Substitutions in a nanobody against a bacterial GST N-terminal domain-containing protein

The target was a bacterial GST N-terminal domain-containing protein: MSMLTLYVKTGCPYCAKVLAAVEELGLTIEEKNIADDAVAEELISLGGKRQVPYLVDSERSVAMYESDDIVDYLREHYGTNPMETEGETKPAHNGEEL

The starting binder was a nanobody, numbered here sequentially along the chain: EVQLVESGGGVVQPGRSLRLSCAASGFSISDYNMHWVRQAPGKGLEWIGNITKEGMILYNPSLKSLVTISRDDSTNTLYLQMNSLRAEDTAIYYCARIAADYYGRLSAYWGKGTLVTVSS

All structures and binding effects described here came from computation, not measurement.

The first variant was A100W, in CDR3, where the binder's alanine rested against E41 on a target helix. For the binder carrying it, predicted association was strongly disfavored relative to the starting design, which remained the current lead. No reliable binding arrangement emerged. An indole probably needed more room than the methyl group had occupied.

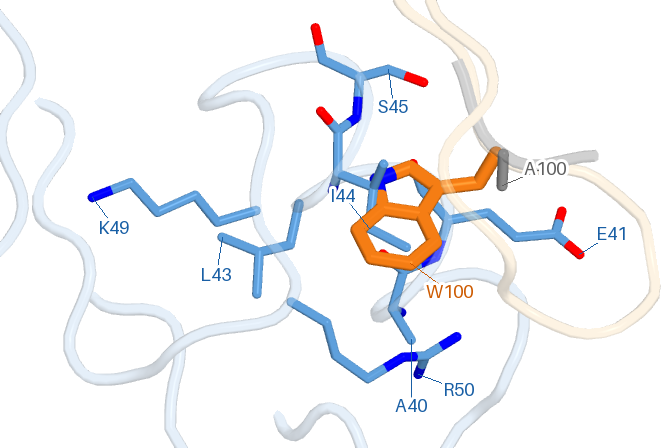
A100W, overlaid on the earlier pose near target E41, I44 and R50, with the old side chain gray, the new one orange and target residues blue. These views use one predicted model apiece and draw its polar contacts as dashes; the text follows the consensus of the predictions, so the two can differ.

N33H changed a CDR1 asparagine that lay against target S45 and hydrogen-bonded to its backbone. This substitution probably left the binder holding on far less tightly. The complex could not be modelled with confidence, perhaps because a ring could not present its polar atoms where the compact amide had.

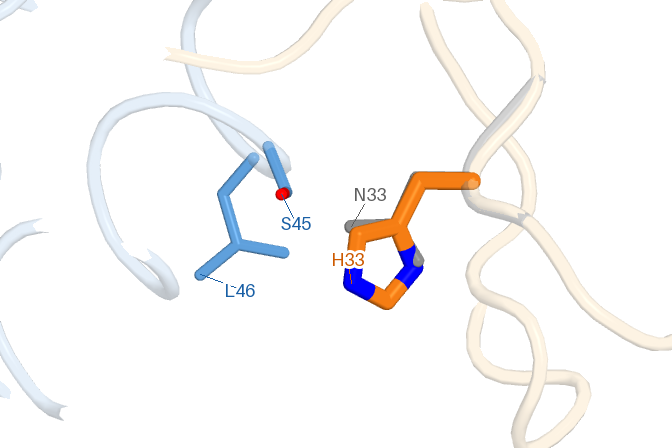
N33H, overlaid on the earlier pose beside target S45 and L46.

Next came M56R+I98T+L106S. Binder I98 sat against target I44 and G48, which its CDR3 neighbor L106 only grazed, while M56 in CDR2 brushed target S58. The combination was predicted to hurt binding badly, and it gave no dependable placement. Making two hydrophobic side chains smaller and polar may have cost packing around target I44, although the arginine's effect could not be separated out.

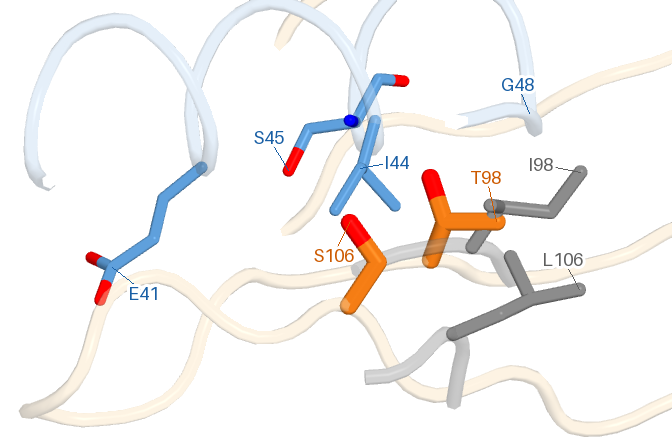
L106S and I98T, overlaid on the earlier pose near target E41, I44, S45 and G48.

H35Q replaced a CDR1 histidine that hydrogen-bonded to the backbone of target S45 and leaned on target L46. With glutamine there, affinity was expected to rise, and this variant became the current lead. Q35 kept the hydrogen bond but gave up the L46 contact, so no added contact explained the gain. Possibly the flexible amide reached the same backbone with less strain.

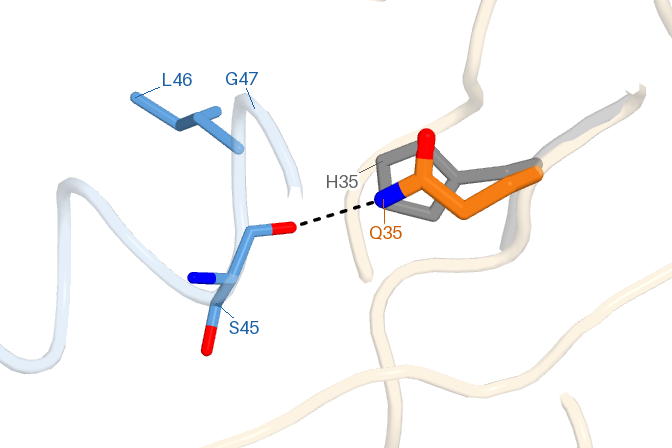
H35Q beside target S45, L46 and G47.

With H35Q carried forward, A99G+A100W+R105Y altered CDR3. Binder A99 had lightly touched target I44 and S45, A100 had rested on target E41, and R105 had no consistent partner. In this variant, the modelled interaction was far weaker than in the current lead. W100 still met E41, G99 grazed only S45, and Y105 found no lasting contact. These small shifts did not account for so large a loss or single out one substitution.

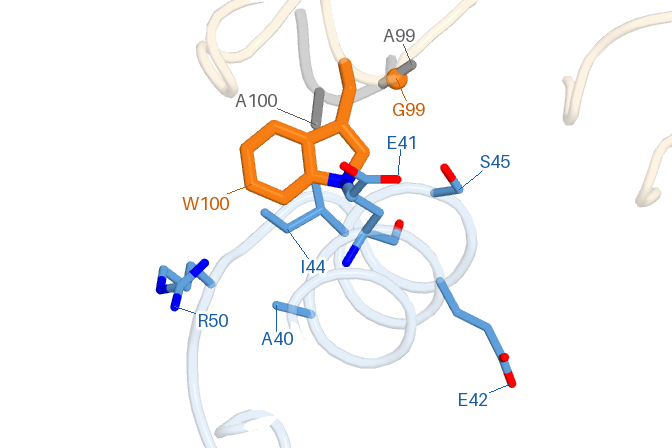
A100W and A99G near target E41, I44, S45 and R50.

A100W was then made alone in the current lead, again replacing the alanine against target E41. Computed association was heavily disfavored, and the binder had no well-defined position. Tryptophan had now fared poorly with either residue at binder position 35, which suggested limited room beside the helix. It could have been enough by itself to sink the preceding triple substitution.

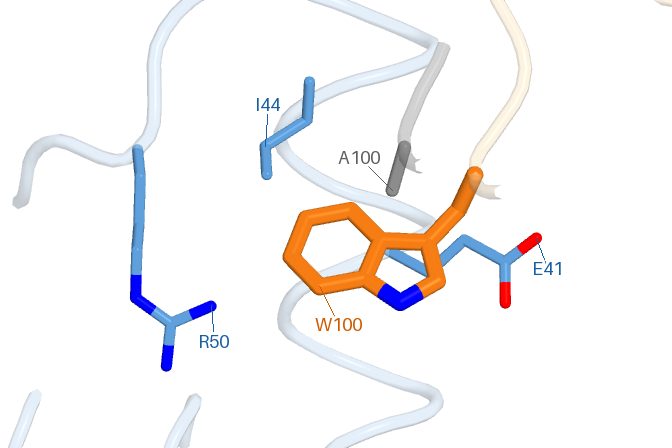
A100W with target E41, I44 and R50.

N50Y exchanged a CDR2 asparagine that hydrogen-bonded to the backbone of target L46. In all likelihood, it left the binder much more loosely attached than the current lead. No trustworthy complex was obtained. A short amide bonded to main chain implies a close approach, and tyrosine was presumably too long to preserve it.

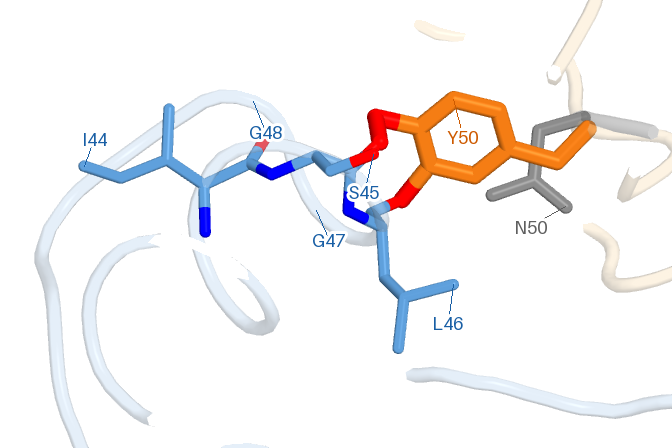
N50Y alongside target residues I44 through G48.

N33H came up again, now alongside Q35, replacing the asparagine that contacted target S45 and bonded to its backbone. The prediction was that it hurt binding severely, once more without a settled arrangement. Removing the histidine at binder position 35 had apparently done nothing to accommodate one at 33.

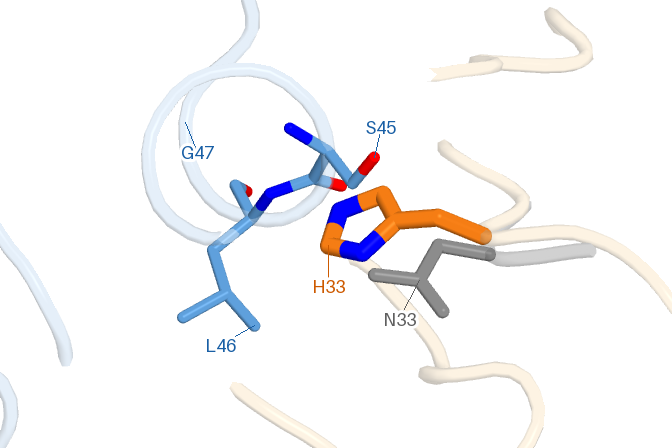
N33H, overlaid on the earlier pose near target S45, L46 and G47.

I98E put an acid in place of the CDR3 isoleucine, which in the current lead lay against target G48. With this substitution, affinity was expected to fall steeply, and the binder could not be placed reliably. Glycine offers little besides backbone, so a carboxylate pressed against it would probably lose water without gaining a compensating charge.

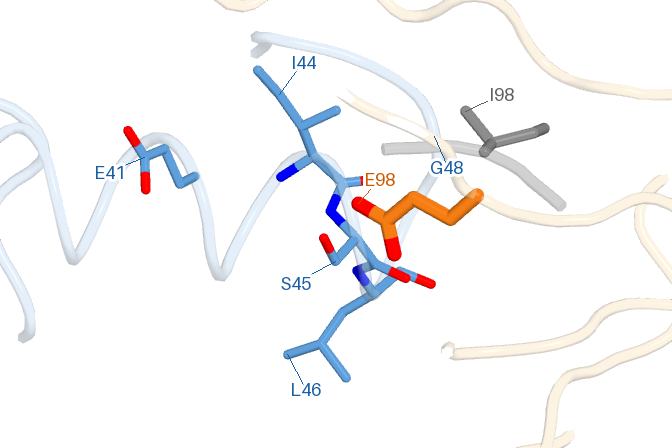
I98E, overlaid on the earlier pose near target E41, I44 and G48.

T52V swapped a hydroxyl for a methyl on a CDR2 residue that only skimmed target L46. In this variant, predicted binding was far weaker than in the current lead. V52 skimmed L46 just as before, and binder A100 even gained contact with target I44, so the contacts did not explain the result. The hydroxyl may have helped hold CDR2 in shape.

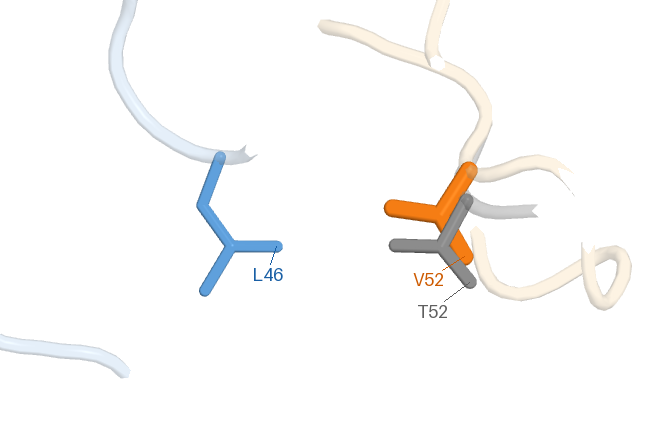
T52V beside target L46.

L58W changed the CDR2 leucine nestled among V56, S61 and A63 on the target's strands. For the binder carrying it, modelled association was strongly disfavored relative to the current lead. No convincing binding mode remained. Leucine seemed to match this patch of small side chains, where a broad, rigid indole could have pushed the surfaces apart.

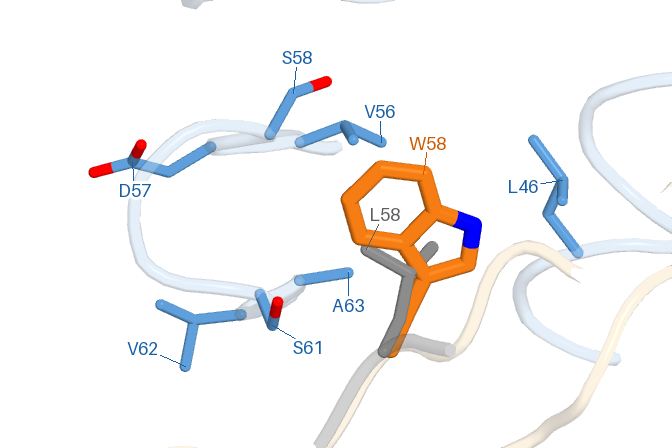
L58W near target L46, V56, S61 and A63.

N50W+I57D+A100L involved the binder asparagine bonded to the backbone of target L46, a CDR2 isoleucine grazing target S61, and the alanine on target E41. Together they probably left binding far looser, and the geometry of the complex was uncertain. The result agreed with the earlier trouble from bulk at binder positions 50 and 100, but none of the three could be blamed individually.

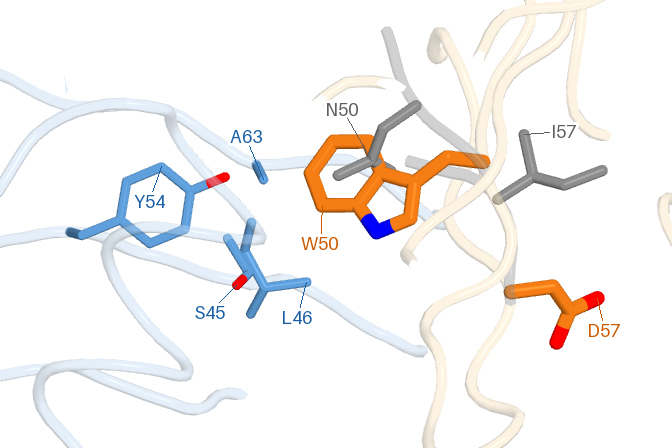
N50W and I57D with target S45, L46, Y54 and A63.

Another combination was I57P+I98G+A99G. Binder I57 had brushed target S61, I98 had rested on target G48, and A99 had grazed target I44 and S45. It was predicted to hurt binding, though less drastically than the preceding variant. P57 still brushed S61, G98 lost consistent contact, G99 grazed only I44, and binder N33 gained a hydrogen bond to S45. Lost packing and a more flexible CDR3 plausibly outweighed that bond, though the proline may also have contributed.

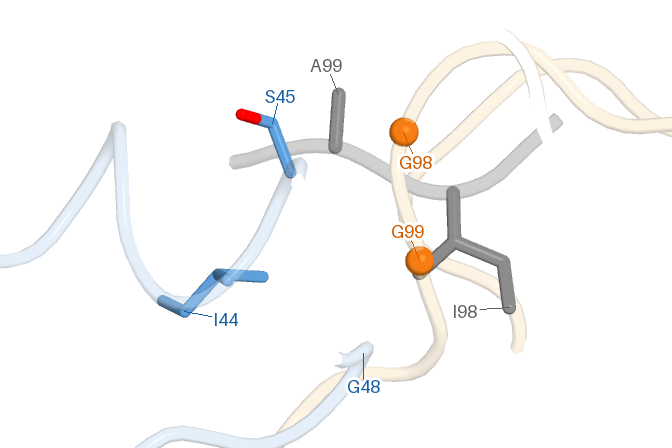
I98G and A99G near target I44, S45 and G48.

N33Y placed tyrosine where the binder's asparagine touched target S45 and bonded to its main chain. With it, affinity was expected to drop sharply, and no clear docking arrangement was found. Histidine and tyrosine had both scored poorly here, suggesting that the site needed a small polar group and that hydrogen-bonding ability alone was insufficient.

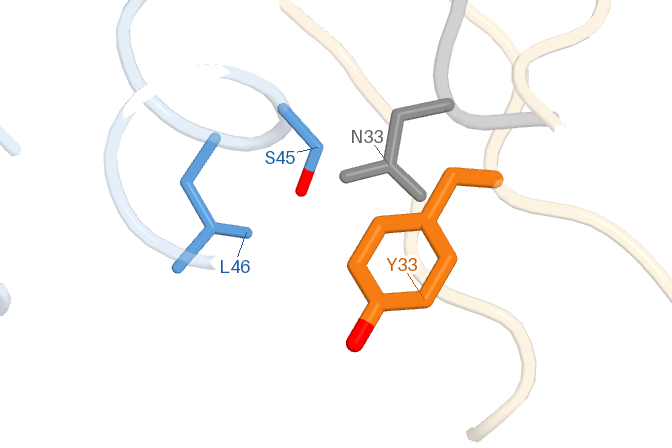
N33Y beside target S45 and L46.

I57F changed only the CDR2 isoleucine at the fringe of target S61. In this variant, the computed interaction was much weaker than in the current lead. F57 remained marginally in touch with S61, while binder I98 lost its packing against target G48. The ring may have shifted how the nanobody sat, with the cost appearing in another loop.

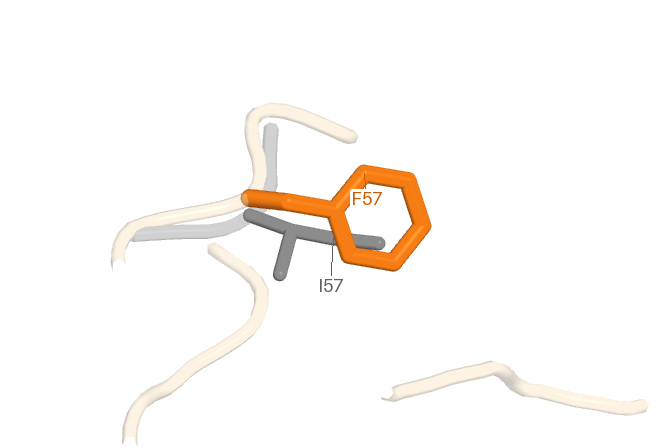
I57F, with no target residue close enough to be drawn.

I57L+R105Y+L106I altered three peripheral binder residues: I57 grazed target S61, R105 had no regular partner, and L106 lightly touched target I44 and G48. For the binder carrying them, predicted association was favored, and this variant became the current lead. I106 now packed against I44, and framework P61 gained contact with target Y73, while L57 still only grazed S61 and Y105 had no steady partner. Closer packing was a plausible cause, but the gain belonged to the set as a whole.

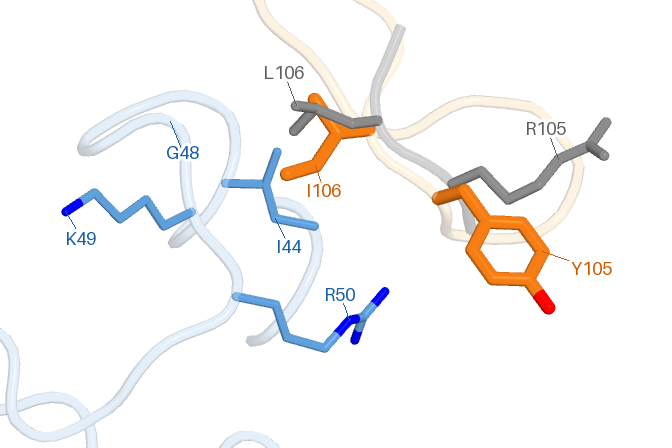
L106I and R105Y near target I44, G48, K49 and R50.

On that background, Y59G removed the side chain of a CDR2 residue whose backbone hydrogen-bonded to the backbones of target S61 and A63. It probably left the binder gripping far less tightly, and no reliable complex emerged. Glycine retains the atoms needed for those bonds, so the likely problem was its flexibility and poor tendency to hold a strand conformation.

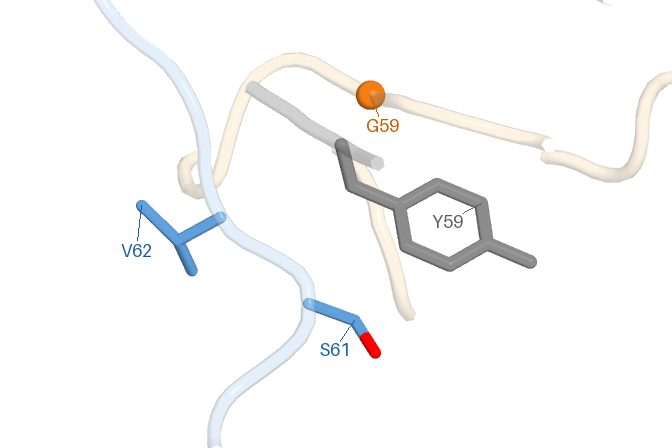
Y59G beside target S61 and V62.

The best design overall carried H35Q+I57L+R105Y+L106I. It had a confidently modelled interface and was predicted to bind far better than the start. Its sequence was: EVQLVESGGGVVQPGRSLRLSCAASGFSISDYNMQWVRQAPGKGLEWIGNITKEGMLLYNPSLKSLVTISRDDSTNTLYLQMNSLRAEDTAIYYCARIAADYYGYISAYWGKGTLVTVSS

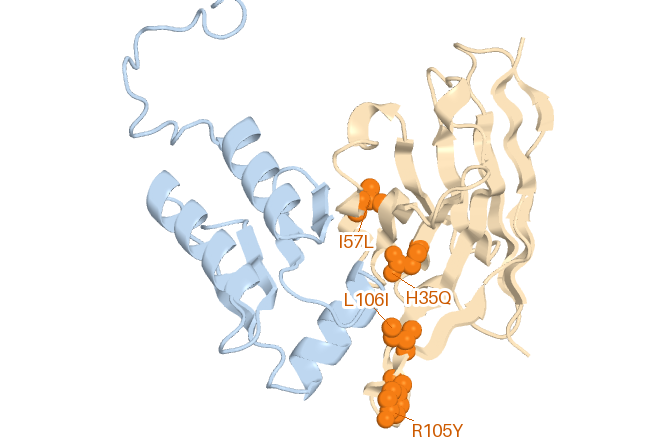
The whole final complex, with the target pale blue, the binder pale orange and side chains differing from the start as orange spheres.

Taken together, the predictions favored a binder that met the target's backbone with precisely placed polar groups. On the helix, that meant amides: binder N33 and Q35 bonded to target S45, and binder N50 to target L46. Along the strands, they favored a strand-forming residue such as binder Y59 pairing with target S61 and A63, next to the medium-sized aliphatic L58 on target V56, S61 and A63. Framework W47, P61 and K64 extended this surface across target R60, V62, A63, M64 and Y73, and the backbone of binder G104 bonded to target R50, although these positions were never varied.

In CDR3, the predictions favored a small alanine at 100 against target E41 and a hydrophobic isoleucine at 98 against target G48. Binder I106 on target I44 was favored in company with L57 and Y105. They argued against aromatic rings at binder positions 33, 50, 57, 58 and 100, an acid at 98, glycine at 59, and loss of the hydroxyl at 52. Both predicted gains came with modest changes in side-chain shape at the contact surface that left the hydrogen bonds to the target's backbone intact.